# Designing an antibody Fv against the LSm2 Sm domain

Target, the Sm domain of the probable U6 snRNA-associated Sm-like protein LSm2 from Dictyostelium discoideum: LFFSFYKSLVGKEITVELKNDLSITGLLQSVDQFLNIKLKDIKVNEEDKYPYMISVKNCFIRGSVVRYVHLPAED

Starting Fv: VH: QVQLVQSGAEVKKPGASVKVSCKGSGYNFKRDKIHWVRQAPGQRLEWIGEILPRYGSPKYNQKFKGRVTLTVDISASTAYMELSSLRSEDTAVYYCARTDSMTGEEIWGQGTLVTVSS VL: DVVMTQSPLSLPVTPGEPASISCRSSQSLLDPFGDNYLNWYLQKPGQSPQLLIYGASNRASGVPDRFSGSGSGTDFTLKISRVEAEDVGVYYCMQDFYDPDTFGQGTKVEIK

The predicted pose of the binder on its target:
Amino acid sequence: LFFSFYKSLVGKEITVELKNDLSITGLLQSVDQFLNIKLKDIKVNEEDKYPYMISVKNCFIRGSVVRYVHLPAED
Amino acid sequence: QVQLVQSGAEVKKPGASVKVSCKGSGYNFKRDKIHWVRQAPGQRLEWIGEILPRYGSPKYNQKFKGRVTLTVDISASTAYMELSSLRSEDTAVYYCARTDSMTGEEIWGQGTLVTVSS
Amino acid sequence: DVVMTQSPLSLPVTPGEPASISCRSSQSLLDPFGDNYLNWYLQKPGQSPQLLIYGASNRASGVPDRFSGSGSGTDFTLKISRVEAEDVGVYYCMQDFYDPDTFGQGTKVEIK
């Protein structure tokens, strides 16, 4: 149910908020049954707080650290 | 049809700058990533960097030590690569390439020869 | 930087014969989802590079099925089941898993 919903978002831009308050916007490329997420073409919110993220190209997010997923804007 | 058309060949002196343009047509320019790649005579392909036109967010190969600047003009559907402090080893054909964000398909420009000689 | 090493660097072929090109990366290109970030390009004489294979084994649109890719992690292979005259050029492997993207040395395929 929850996994199937995320699979329907593959190819769309989403914003993932992590439990440590890091917020990442990117193209949803993959999601697995454990809700681990692969994003590409990312933009990190508040990059100044997370300078090590400036050069990240592909972002692999473990489902256990996700707080929220914000849906794409209307298109 | 999807097309990338680059500006013409350039001859430059060491220490000068060059700005190569790459005009896209036939696709949603704002959506798709543009890569820049060069090939010196007899050498392998070398990735320079990429830019996401939607965000204006470039990423660079650190080998170029801040000498490269990637920009876009969305209204003109044109990407630009500027390389400064030119050296003779920067003599190469410079390519732009677009990757379709949905399919992963790629289209390359025709290449721009930049010659750096004294 | 991830070093991409191709072999052979020169590959003379007779049309109709198979050809095989090896590519090794200095680091694994396999991600946690089981995807490999290894691509193959062909640069025909006087032309821009063209994508042949992405994700180690997926043919790009319009690429004939005589081209196939295989491998995972650090060792990858491009095969041409029956070489045609139009297949001459330089073949490059490329990784796009680690910054910066890096290419192999190239393998020049030519008719002998």

Binder residues carry H: (heavy) or L: (light), while target residues have no prefix. Numbering is sequential along each chain. All structures and binding outcomes here are computed, not measured.

The site lies mostly on the target's strands. At the start, the heavy chain meets acidic Glu13 and Asp41, while the light chain pairs with Lys38 and Lys57 and packs against Phe60. Each mutant is compared with its parent, the best design so far.

## Mutant 1

Problem: Is H:K33N + H:K59R + L:F33Y predicted to bind less or more avidly than the parent?

Solution: Less avidly, so the parent stays. In the parent, H:Lys33 pairs with Asp41, H:Lys59 hydrogen-bonds to the Val56 backbone, and L:Phe33 lies across a patch including Val31, Ile37 and Phe60. The mutant cannot be placed reliably, so the cause is unresolved.

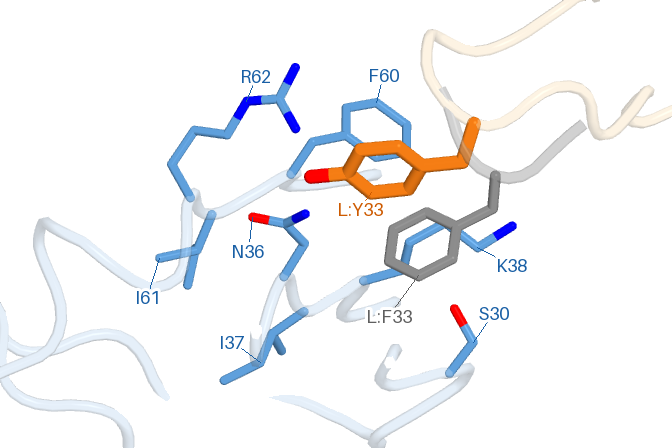
L:F33Y near Ile37, Lys38 and Phe60, with the old side chain gray, the new one orange and target residues blue. These views use one predicted model apiece and draw its polar contacts as dashes; a bond that most other predictions lack is treated as absent in the text.

## Mutant 2

Problem: Is H:E50Q + H:K59E + L:F33H expected to increase affinity?

Solution: No, a large decrease is expected. H:Gln50 lacks the charge that pairs with Lys57, H:Glu59 cannot donate the hydrogen bond to Val56, and histidine is more polar than L:Phe33. Any of these could matter, but the new arrangement is uncertain.

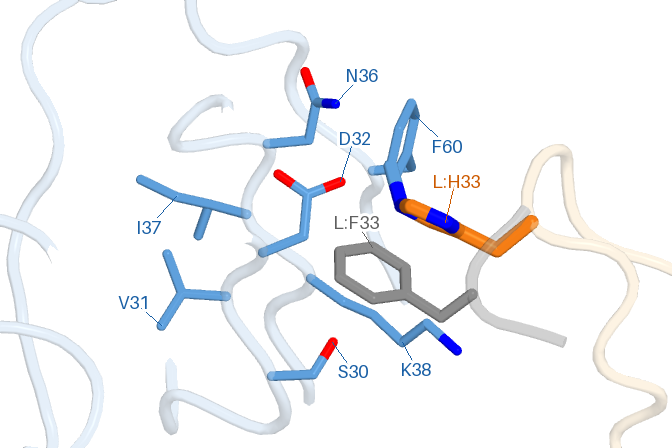
L:F33H near Val31, Ile37 and Phe60.

## Mutant 3

Problem: Does L:D31Y + L:P32Y + L:D96E make a weaker binder?

Solution: Yes, far weaker, by prediction. The parent's L:Asp31 forms a salt bridge with Lys38 and joins L:Pro32 against Phe60, while L:Asp96 only grazes the target. The tyrosines remove a charge and may crowd the loop, though no dependable model shows this.

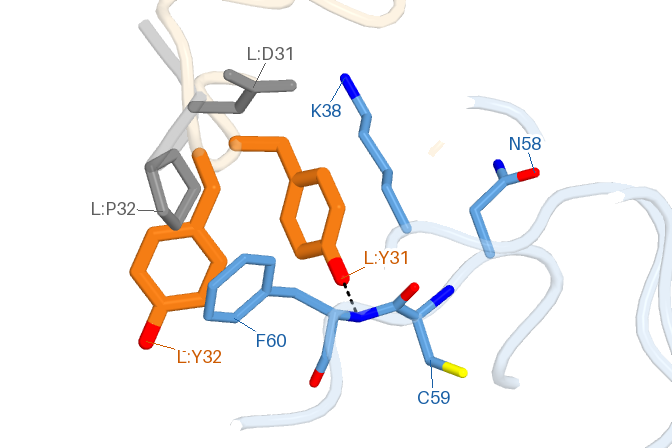
L:D31Y + L:P32Y near Lys38, Asn58 and Phe60.

## Mutant 4

Problem: Does H:L52R + H:Y55W + H:S101Q disrupt association?

Solution: Yes, modelled association suffers. In the parent, H:Leu52 rests on Asp41, H:Tyr55 hydrogen-bonds to Glu13, and H:Ser101 brushes Leu27 and Lys40. Every replacement is larger, so crowding is plausible, but the mutant's contacts are unclear.

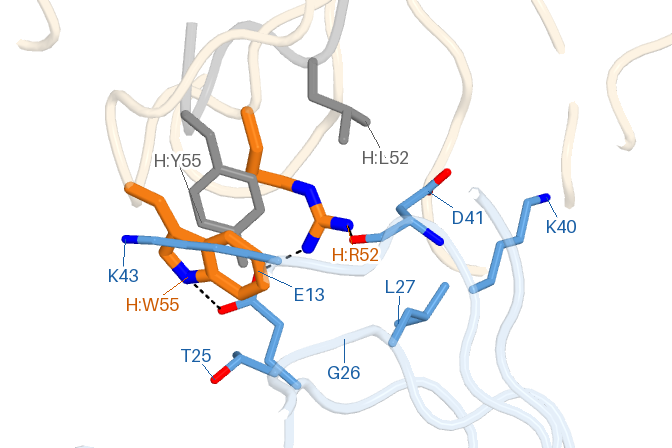
H:Y55W + H:L52R near Glu13, Asp41 and Lys43.

## Mutant 5

Problem: Does H:L52K + H:K59N + L:D101W hold onto the target as well as before?

Solution: No, it is predicted to hold on less well. The original residues contact Asp41, Val56 and Lys57, respectively. Tryptophan cannot keep L:Asp101's salt bridge to Lys57, which may contribute, although no trustworthy binding geometry emerges.

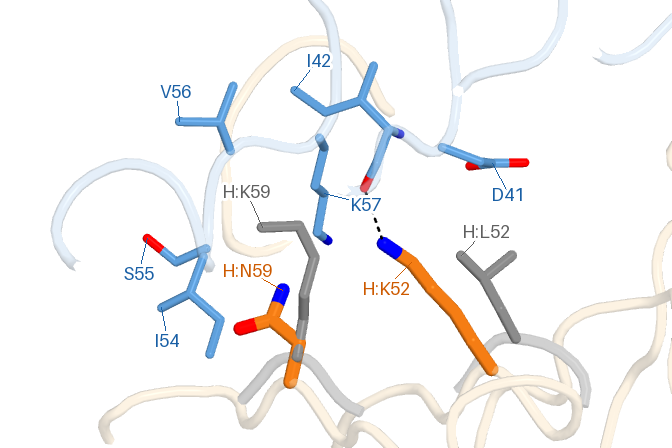
H:K59N + H:L52K near Asp41, Val56 and Lys57.

## Mutant 6

Problem: Could H:R54K + L:D31W + L:D101S weaken the interaction?

Solution: Yes, weakening is predicted, and the starting Fv remains the parent. Lysine keeps the charge H:Arg54 offers Glu13, but acidic partners of Lys38 and Lys57 disappear. That loss is a plausible cause, though the model is too uncertain to confirm it.

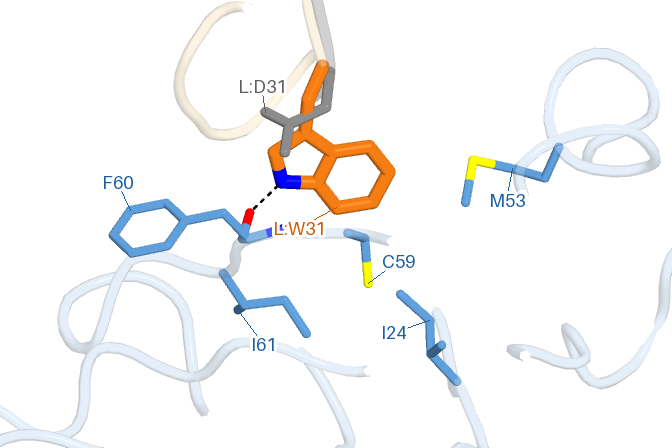
L:D31W near Met53 and Phe60, with the old binder laid onto the new pose.

## Mutant 7

Problem: Is H:K33P + H:G104Y + L:D99I predicted to bind less or more avidly?

Solution: More avidly, and it becomes the parent. L:Ile99 extends packing from Lys57 to Ser55, and H:Tyr104 just reaches Gln29 and Lys40. H:Pro33 trades the Asp41 salt bridge for packing, while H:Ser101 gains a hydrogen bond to Asp41. Together, these gains apparently outweigh the lost charge pair.

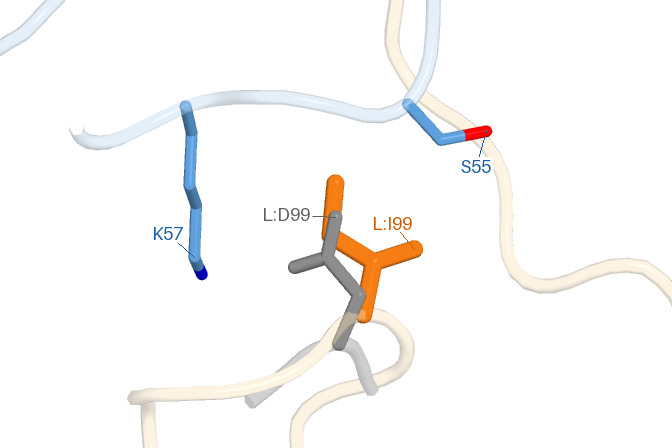
L:D99I beside Ser55 and Lys57.

## Mutant 8

Problem: Is H:D32H + H:S57T expected to increase affinity?

Solution: Yes, an increase is expected, and both replacements carry forward. Neither position holds a steady target contact before or after, so the effect may be indirect. In CDR-H3, H:Met102 now packs against Gln29 and H:Tyr104 hydrogen-bonds to it, although H:Glu50 in CDR-H2 loses its bridge to Lys57.

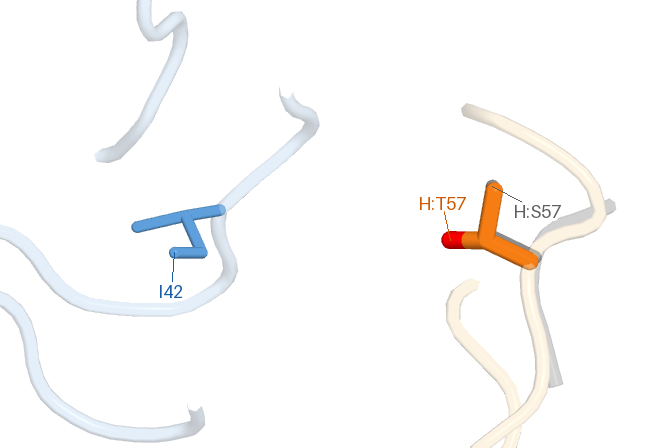
H:S57T shown with Ile42.

## Mutant 9

Problem: Does H:R31K + H:E105D + L:I99L make a weaker binder?

Solution: Not weaker, just about equivalent in the prediction, so the parent stays. H:Lys31 newly reaches Asp75 and L:Phe97 gains a backbone hydrogen bond to Asn58. However, L:Leu99 only skims Ser55 and Lys57, and H:Pro33 leaves Asp41. H:105 remains out of contact. The gains and losses may cancel.

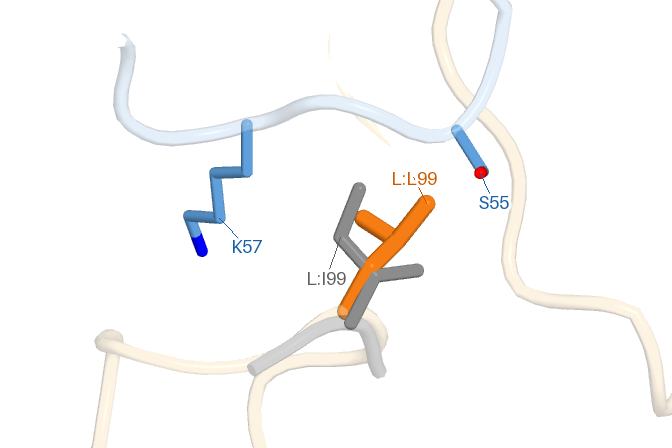
L:I99L beside Ser55 and Lys57.

## Mutant 10

Problem: Does H:S101V + H:M102F + L:I99D disrupt association?

Solution: Yes, predicted association is severely disrupted. Valine lacks the hydroxyl H:Ser101 offers Asp41, and the Fv shifts, moving H:101 and H:102 from around Gln29 to Gly11 and Val10. H:Arg54 loses its bridge to Glu13. L:Asp99 gains one to Lys57, apparently too little to compensate.

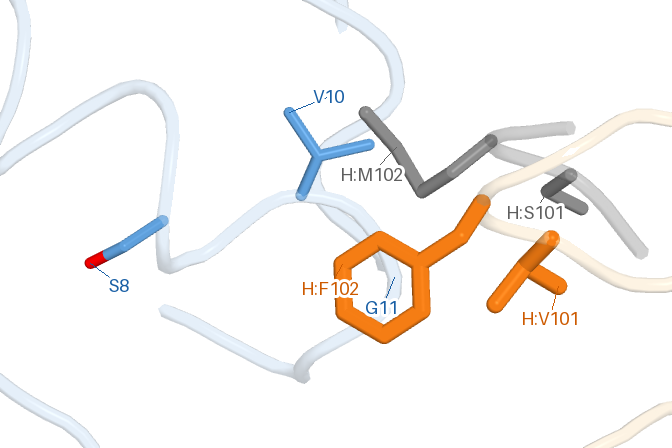
H:M102F + H:S101V near Val10 and Gly11, with the old binder laid onto the new pose.

## Mutant 11

Problem: Does H:P58A + L:A56G + L:I99L hold on as well as before?

Solution: Yes, and slightly better by prediction, making it the parent. L:Leu99 packs against Ser55 but no longer Lys57, and L:Phe97 gains a backbone hydrogen bond to Asn58. The other replacements make no steady contact. Mutant 9 includes the same leucine without improving, so it cannot take the credit alone.

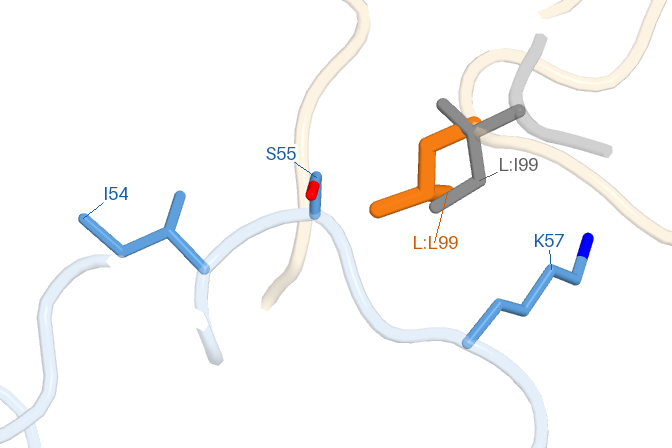
L:I99L near Ile54, Ser55 and Lys57.

## Mutant 12

Problem: Could L:D31V + L:F33M weaken the interaction?

Solution: Yes, it is predicted to weaken it greatly. L:Val31 loses both the Lys38 salt bridge and the Phe60 contact. L:Met33 covers less of the patch than phenylalanine, missing Asn36 and Ile37, and L:Tyr37 loses its hydrogen bond to Lys38. This surface seems to suit an acid beside a flat, nonpolar ring.

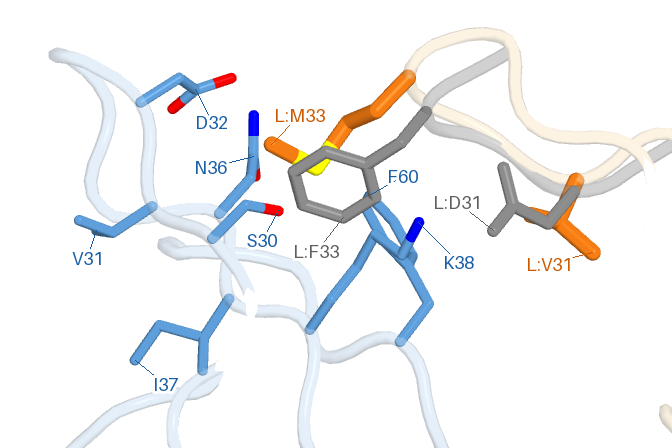
L:F33M + L:D31V near Asn36, Ile37, Lys38 and Phe60.

## Mutant 13

Problem: Is L:D96G + L:L99I predicted to bind less or more avidly?

Solution: About equally avidly, so the parent stays. The backbone hydrogen bond from L:96 moves from Asn58 to Lys57, packing at L:99 moves from Ser55 to Lys57, and H:Met102 picks up Leu27. Contacts are mostly exchanged, which may explain the tie.

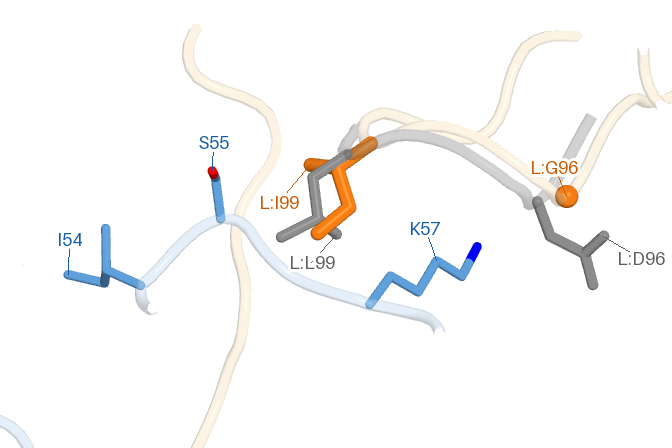
L:L99I + L:D96G near Ile54, Ser55 and Lys57.

## Mutant 14

Problem: Is H:S101R + L:F97E expected to increase affinity?

Solution: No, a decrease is expected. H:Arg101 forms salt bridges with Glu13 and Asp41, but the backbone hydrogen bond to Gln29 goes, as does H:Met102's packing there. L:Glu97 gives up Phe60 packing and the Asn58 hydrogen bond. New charge pairs apparently do not repay the lost fit.

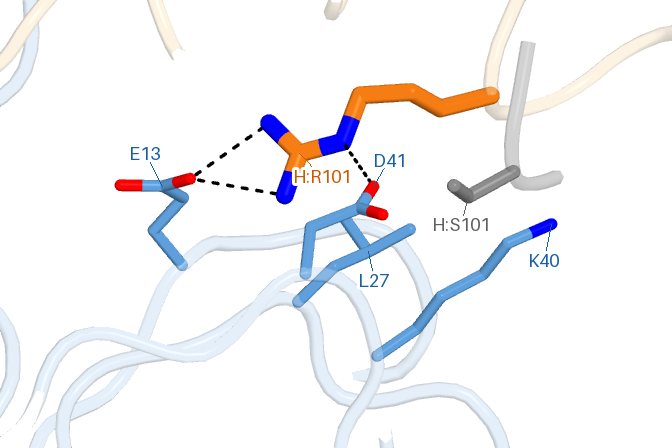
H:S101R near Glu13, Leu27, Lys40 and Asp41.

## The resulting design

The best design combines mutants 7, 8 and 11: VH: QVQLVQSGAEVKKPGASVKVSCKGSGYNFKRHPIHWVRQAPGQRLEWIGEILPRYGTAKYNQKFKGRVTLTVDISASTAYMELSSLRSEDTAVYYCARTDSMTYEEIWGQGTLVTVSS VL: DVVMTQSPLSLPVTPGEPASISCRSSQSLLDPFGDNYLNWYLQKPGQSPQLLIYGGSNRASGVPDRFSGSGSGTDFTLKISRVEAEDVGVYYCMQDFYLPDTFGQGTKVEIK

It carries H:D32H + H:K33P + H:S57T + H:P58A + H:G104Y + L:A56G + L:D99L. Its predicted binding is far better than the starting Fv's, with moderate confidence in the modelled interface.

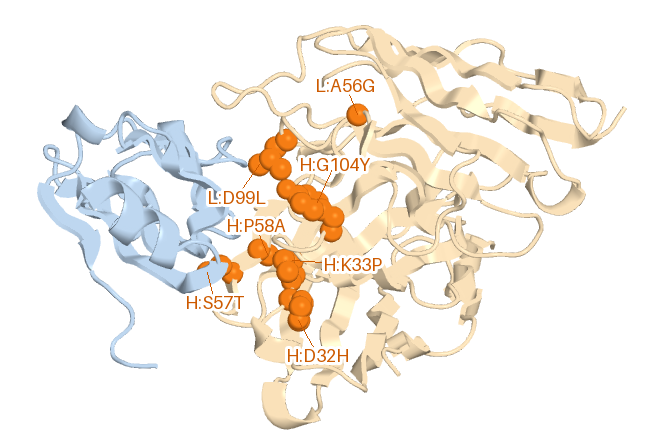
The final complex, with the target pale blue, the binder pale orange and side chains that differ from the start as orange spheres.

## What this target wants

On the light chain, the predictions favor nonpolar rings at L:33 and L:97 against Phe60, acids at L:31 and L:35 with tyrosine at L:37 for Lys38, and an acid at L:101 for Lys57. Either leucine or isoleucine suits L:99.

On the heavy chain, they favor H:Arg54 and H:Tyr55 facing Glu13, with H:Pro33, H:Leu52 and the small, hydrogen-bonding H:Ser101 around Asp41. H:Met102 supplies packing at Gln29, and H:Tyr104 a hydrogen bond.

The predictions discourage replacing L:Phe33, removing the acids at L:31 or L:101, putting a positive charge at H:52, or enlarging H:101. Because every mutant combines replacements, each of these single-position preferences remains an inference.